# Redesigning a minibinder against mycothiol acetyltransferase

The target was mycothiol acetyltransferase from Actinomycetes.

Target sequence: MATATVRPATDDDVDAIMGIQDRTWRTAYAGLLPEEAFASLTSDAARSHWTDAVHAGDGFHLLVALEGDEIVGFAAAARYAGAGDLSIAEVSALLVEPRWGRRGHGGRLLATAATALRAAGEQTGRVWVPEADAASRGFYARAGWEPDGAVRTLDTGTGTIREIRMAGTLDLRLVE

Starting minibinder: MTKEEKKKIIKKAINQAALQGVINMAPFLKRLKKEMRKKYGVPTKEFIKLLKEAVEELDKSQGNLDIVIDDKDLEKDD

Predicted starting complex, target first:
């Protein structure tokens, strides 16, 4: 029977990852981003980025969530490059197909990433979340993370996206 | 091509990487370095200077950027 699993991504998963990001963003940001921003998610540059992430090695985690044989979500996380001697990691992406939401895939992705990051010595996780994205803010709040006061506004050429940073322990309180 | 035009290209690339959730900035910046050299003739030392200026300007205009620039890493590969 179909099972819900999380595993490291391979080269064969890159097209699925790009597709999930494209579909998720087109749903979430319809009318908020120019077509060029959406098109960039499936560009040759984007393919190179995810391929690099698959092969990044120690400290970099690109994970896929599966429902049976179907890839339905992914997460990207790594030690924060600016951490110095602090034990901080960053989740740069965590996306689940909307039709597969509320099935625990997001929680499994985050828990798996957190376990790997803790094993490498990291203690705190950080994520940038669009301020307007109440669902994502709620997801990370349920993990025990909170806004930490940092904000940024990304200029995409024809619009902006305001993001807040959320942070918390990698010893997660999600369903275990 | 002017200094400001080169910086604008770098800033646009940085914002696109942030939008897409680039997990490791080091290989992204190395790829951008190589593209700037190939397309626009920008040598590595000029690229590093322009990159630092672009990041500083983005931080002032956009707020918090968590970009760490490793000069030695960028100078390694040519």

All structures and binding outcomes here were computed, not measured.

## Variant 1

Q20→R/I23→P/Q62→N outperformed the starting binder in silico and became the working design. R20 kept a backbone hydrogen bond to the target's Q21, but its longer side chain left S40 and L41 to pack on A46 and hydrogen-bond with H49. P23 touched less of the target's hydrophobic pocket around F60, while N62 preserved the backbone pairing with target T153. No single replacement could be credited.

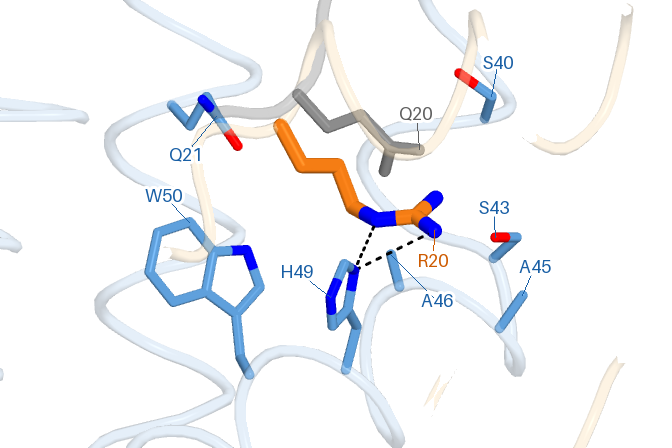
Binder Q20→R near target Q21, A46 and H49, with the old side chain gray, the new one orange and target residues blue. In every panel, a dashed line is a polar contact in that particular model; the text goes by what most predictions agree on, which may be fewer bonds.

## Variant 2

N15→Q/N24→D/N62→Q left predicted affinity about level, and the working design stayed. Q15 only grazed the target's D155, while Q62 picked up packing there and remained paired with T153. D24 reproduced asparagine's contacts with target H49 and F60, consistent with these being conservative changes.

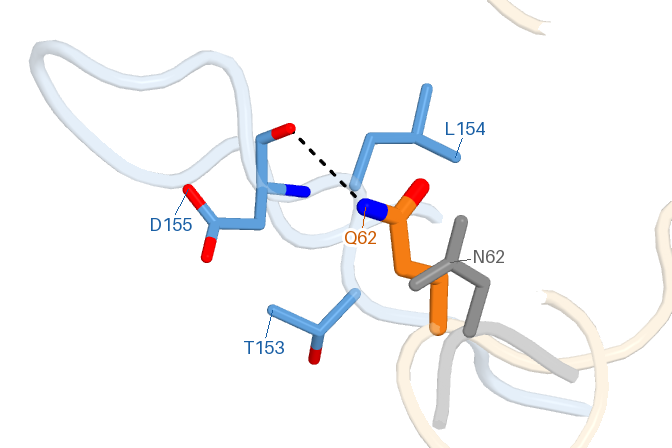
Binder N62→Q beside target T153, L154 and D155.

## Variant 3

P23→I/P27→L performed much like the working design in silico and was not adopted. In the target's pocket, I23 added A53, H61 and A77 but let go of A78. L27 rested on target D52, as proline had. Lost contacts at binder K12, Q16 and R20 may have offset any benefit.

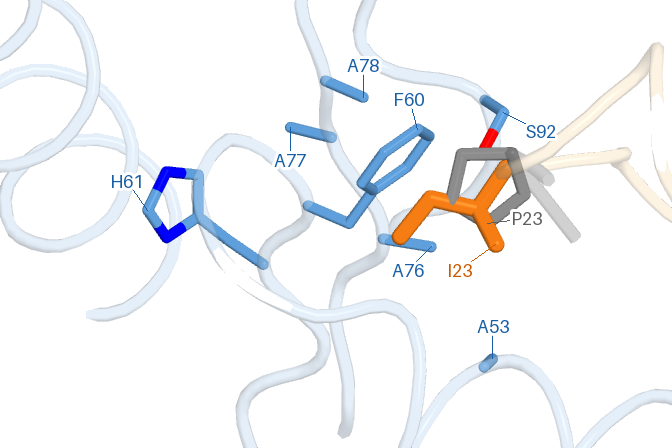
Binder P23→I among target A53, F60, H61, A76 and A77.

## Variant 4

Q16→H/P27→H/V68→M was predicted to diminish binding and was dropped. The histidines barely reached the target's S40 and D52, where their predecessors had packed, and M68 shifted from target A81 to G82. Binder R20 also lost its hydrogen bond to target H49.

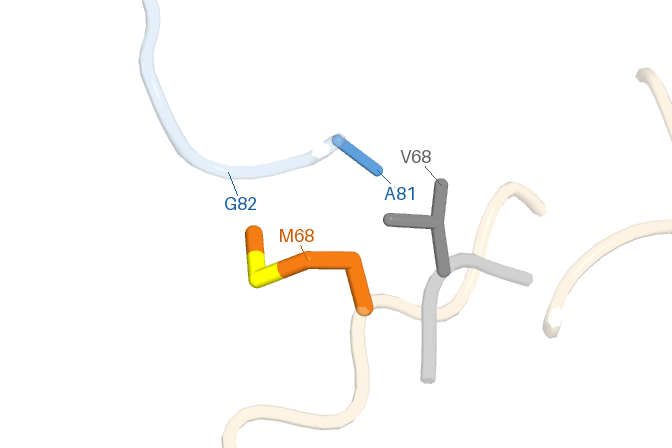
Binder V68→M beside target A81 and G82.

## Variant 5

Predicted affinity fell sharply with R20→K/V22→A/R31→Y, which was discarded. The complex could not be modelled reliably, so the new contacts were unknown. The replacements altered both binder residues touching target H49 and removed the charge that paired with target D52, any of which might have mattered.

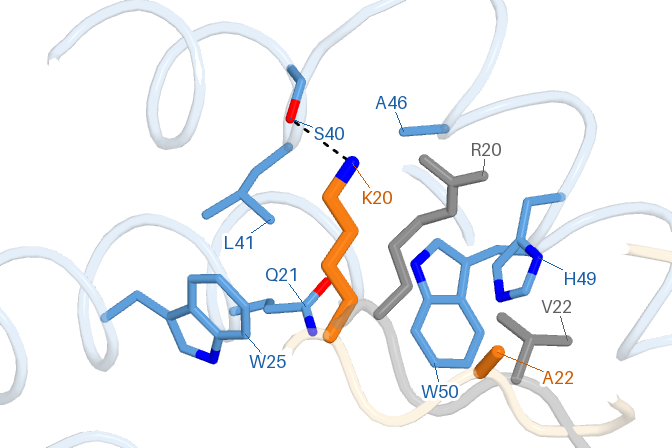
Binder R20→K/V22→A, with target Q21, A46, H49 and W50.

## Variant 6

Q16→F/P23→I was expected to reduce affinity greatly and was set aside. F16 moved from the target's S40 to W25 and A37, while binder R20 lost its contacts with target A46 and H49. I23 covered the pocket broadly and had been tolerated in variant 3, making the bulky phenylalanine the likelier culprit.

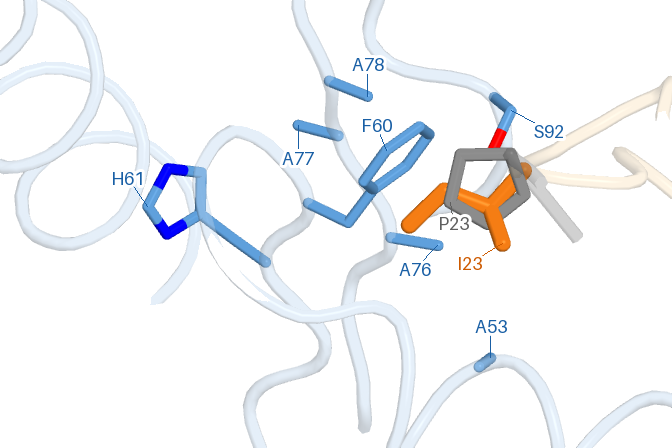
Binder P23→I among target A53, F60, A76, A77 and A78.

## Variant 7

R20→V/N24→L/D66→M underperformed in silico, leaving the working design unchanged. The short V20 touched the target's L41 but no longer reached A46 or H49. L24 traded target H49 and F60 for a backbone hydrogen bond to Y80, and M66 left that tyrosine for I88. Adding hydrophobic side chains apparently did not compensate for the displaced contacts.

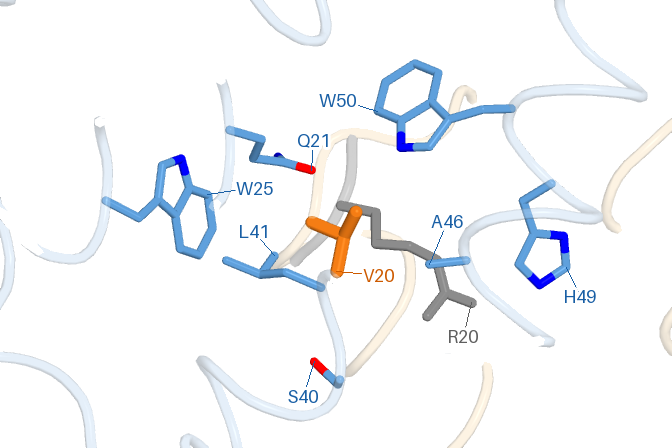
Binder R20→V near target Q21, L41, A46 and H49.

## Variant 8

F28→E/D66→Y was predicted to bind much more weakly and was not kept. E28 still packed on the target's H49 and added a hydrogen bond, while Y66 moved from target Y80 to W128. These contacts did not explain so large a drop, though exchanging a hydrophobic ring for a charge at 28 could have unsettled the binder's second helix.

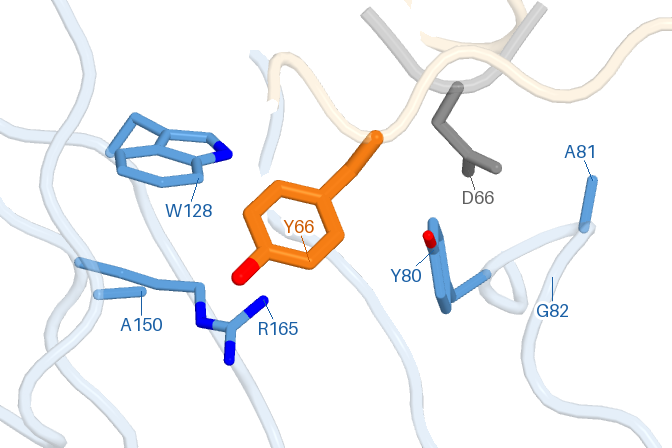
Binder D66→Y near target Y80, W128 and R165.

## Variant 9

A18→L/L65→F was predicted to boost binding and became the working design. Alanine had lacked a steady contact, and leucine at 65 had only brushed the target's L154. Both larger side chains now packed on target R152 and L154. The long aliphatic stem of an arginine can support hydrophobic packing, so the pair plausibly covered an underused surface.

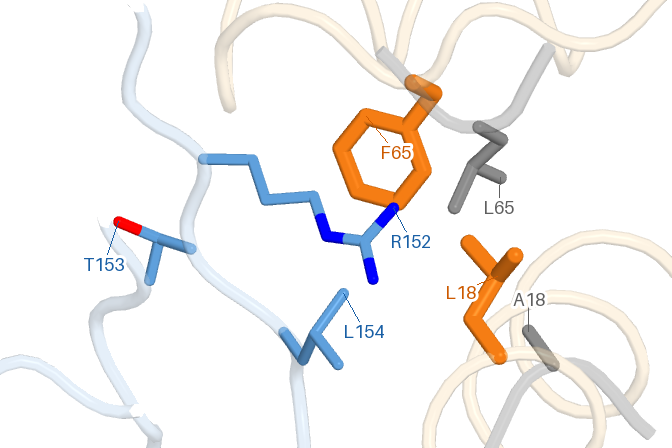
Binder A18→L/L65→F beside target R152, T153 and L154.

## Variant 10

With N15→Q/P23→L/N62→Q, predicted affinity rose, and all three replacements were carried forward. The glutamines preserved their predecessors' hydrogen bonds to the target backbone at D155 and T153. Where proline had touched target A53 and A76, L23 also reached F60, A77 and A78. Fuller occupation of this nonpolar pocket was a plausible contributor, although leucine was not tested alone and isoleucine had brought no gain in variant 3.

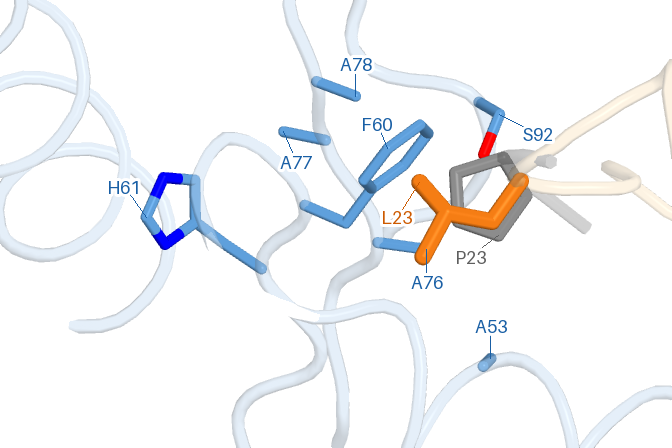
Binder P23→L among target A53, F60, A76, A77 and A78.

## Variant 11

R31→Y/D66→L was expected to reduce affinity, so the working design stood. Both replacements erased salt bridges, from binder R31 to target D52 and from binder D66 to target R165. Y31 merely skimmed target A45, and L66 found no lasting partner, so little seemed to offset the losses.

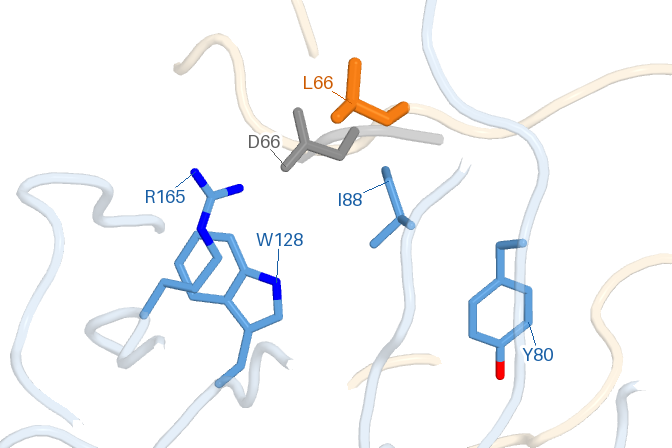
Binder D66→L near target Y80, W128 and R165.

## Variant 12

L18→F/R31→K/D66→E underperformed badly in silico and was dropped. K31 retained the salt bridge to the target's D52, but F18 barely met R152. Despite keeping its negative charge, the longer E66 lost target Y80 and R165 and only grazed G82, A83 and I88. Preserving charge was apparently not enough.

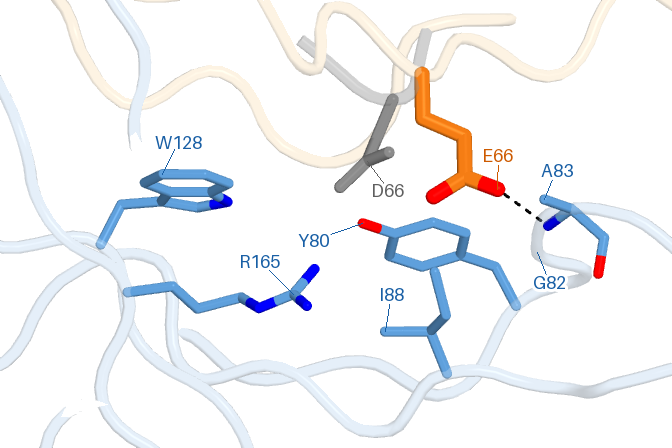
Binder D66→E with target Y80, G82, A83, I88 and R165.

## Variant 13

L19→P/Q62→H/N64→M was predicted to diminish binding severely and was discarded. P19 kept the target's W25 and L154 but lost L33 and I161. Proline lacks a backbone NH and may also have distorted the binder's first helix. H62 stayed paired with target T153, while M64 gave up W128 and a hydrogen bond to V151.

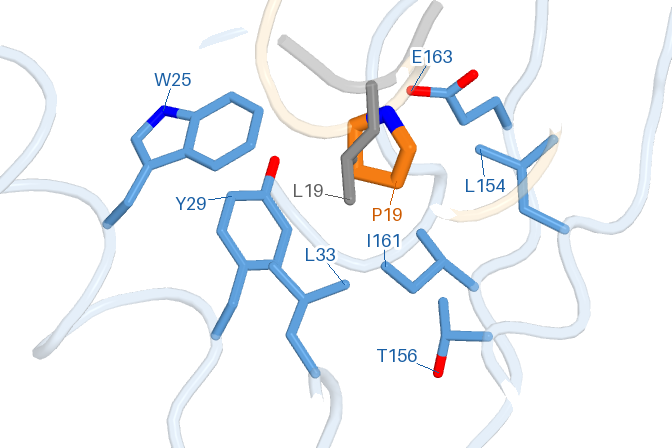
Binder L19→P among target W25, L33, L154 and I161.

## Variant 14

P27→A/D66→Y was predicted to bind more tightly and became the working design. A27 made no steady contact, but proline had hardly touched target D52 either. Y66 gave up the salt bridge to target R165, kept the backbone hydrogen bond to Y80, and packed on Y80, W128 and R165, a setting suited to an aromatic ring. The same tyrosine had reached only W128 in variant 8, suggesting that its value depended on the rest of the binder.

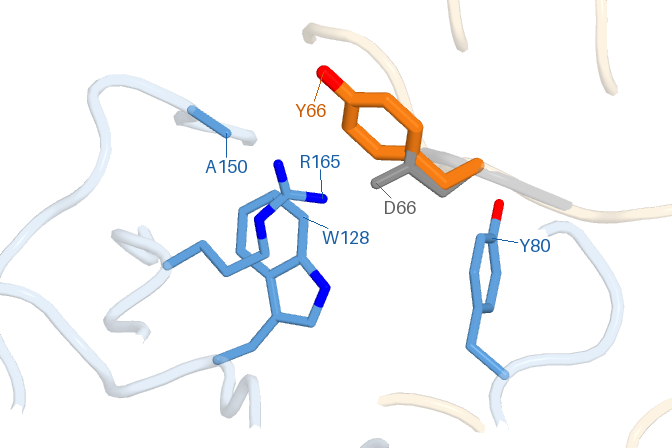
Binder D66→Y among target Y80, W128 and R165.

## Variant 15

Predicted affinity fell with R20→N/L23→F, and neither replacement was kept. N20 retained the backbone hydrogen bond to the target's Q21 but lost arginine's packing on L41, A46, H49 and W50. F23 kept leucine's partners and added target H61. The shortened side chain at 20 was the more visible loss, though crowding by phenylalanine could not be excluded.

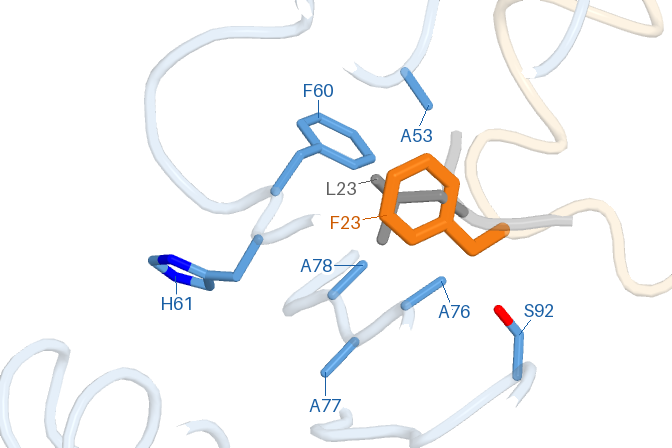
Binder L23→F among target A53, F60, H61 and A78.

## The final design

Variant 14 was the best overall and far outperformed the starting binder in silico, with a confidently modelled interface. Its net changes were N15→Q/A18→L/Q20→R/I23→L/P27→A/L65→F/D66→Y.

Final sequence: MTKEEKKKIIKKAIQQALLRGVLNMAAFLKRLKKEMRKKYGVPTKEFIKLLKEAVEELDKSQGNFYIVIDDKDLEKDD

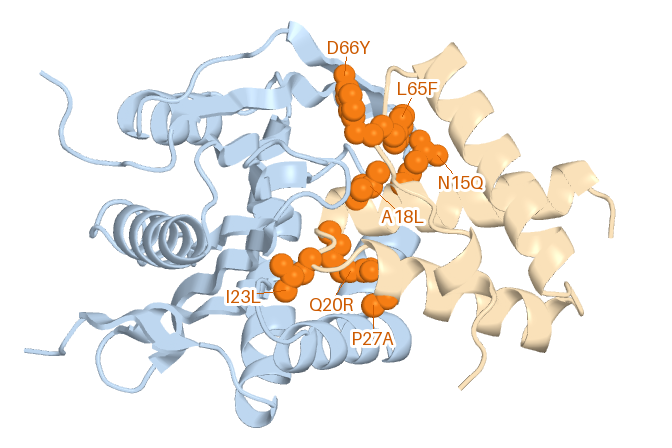
The final complex, with the target pale blue, the binder pale orange and side chains that differ from the start as orange spheres.

## What this target wants

The predictions favored hydrophobic packing at several sites: binder L23 in the pocket formed by target A53, F60 and A76–A78, binder L19 against target W25 and L154, and binder F65 over target R152 and L154. An aromatic residue at 66 suited target Y80, W128 and R165 when it could reach them together.

They also favored a long arginine at binder position 20, lying along target L41, A46, H49 and W50, and a positive charge at 31 facing target D52. Amide side chains at 15 and 62 supplied hydrogen bonds to the target backbone at D155 and T153.

Changes to avoid, on these predictions, included shorter residues at binder position 20, rings at 16, proline at 19, glutamate at 28, tyrosine at 31, and leucine, methionine or glutamate at 66. Each was tried only alongside other replacements, so these cautions remain inferences.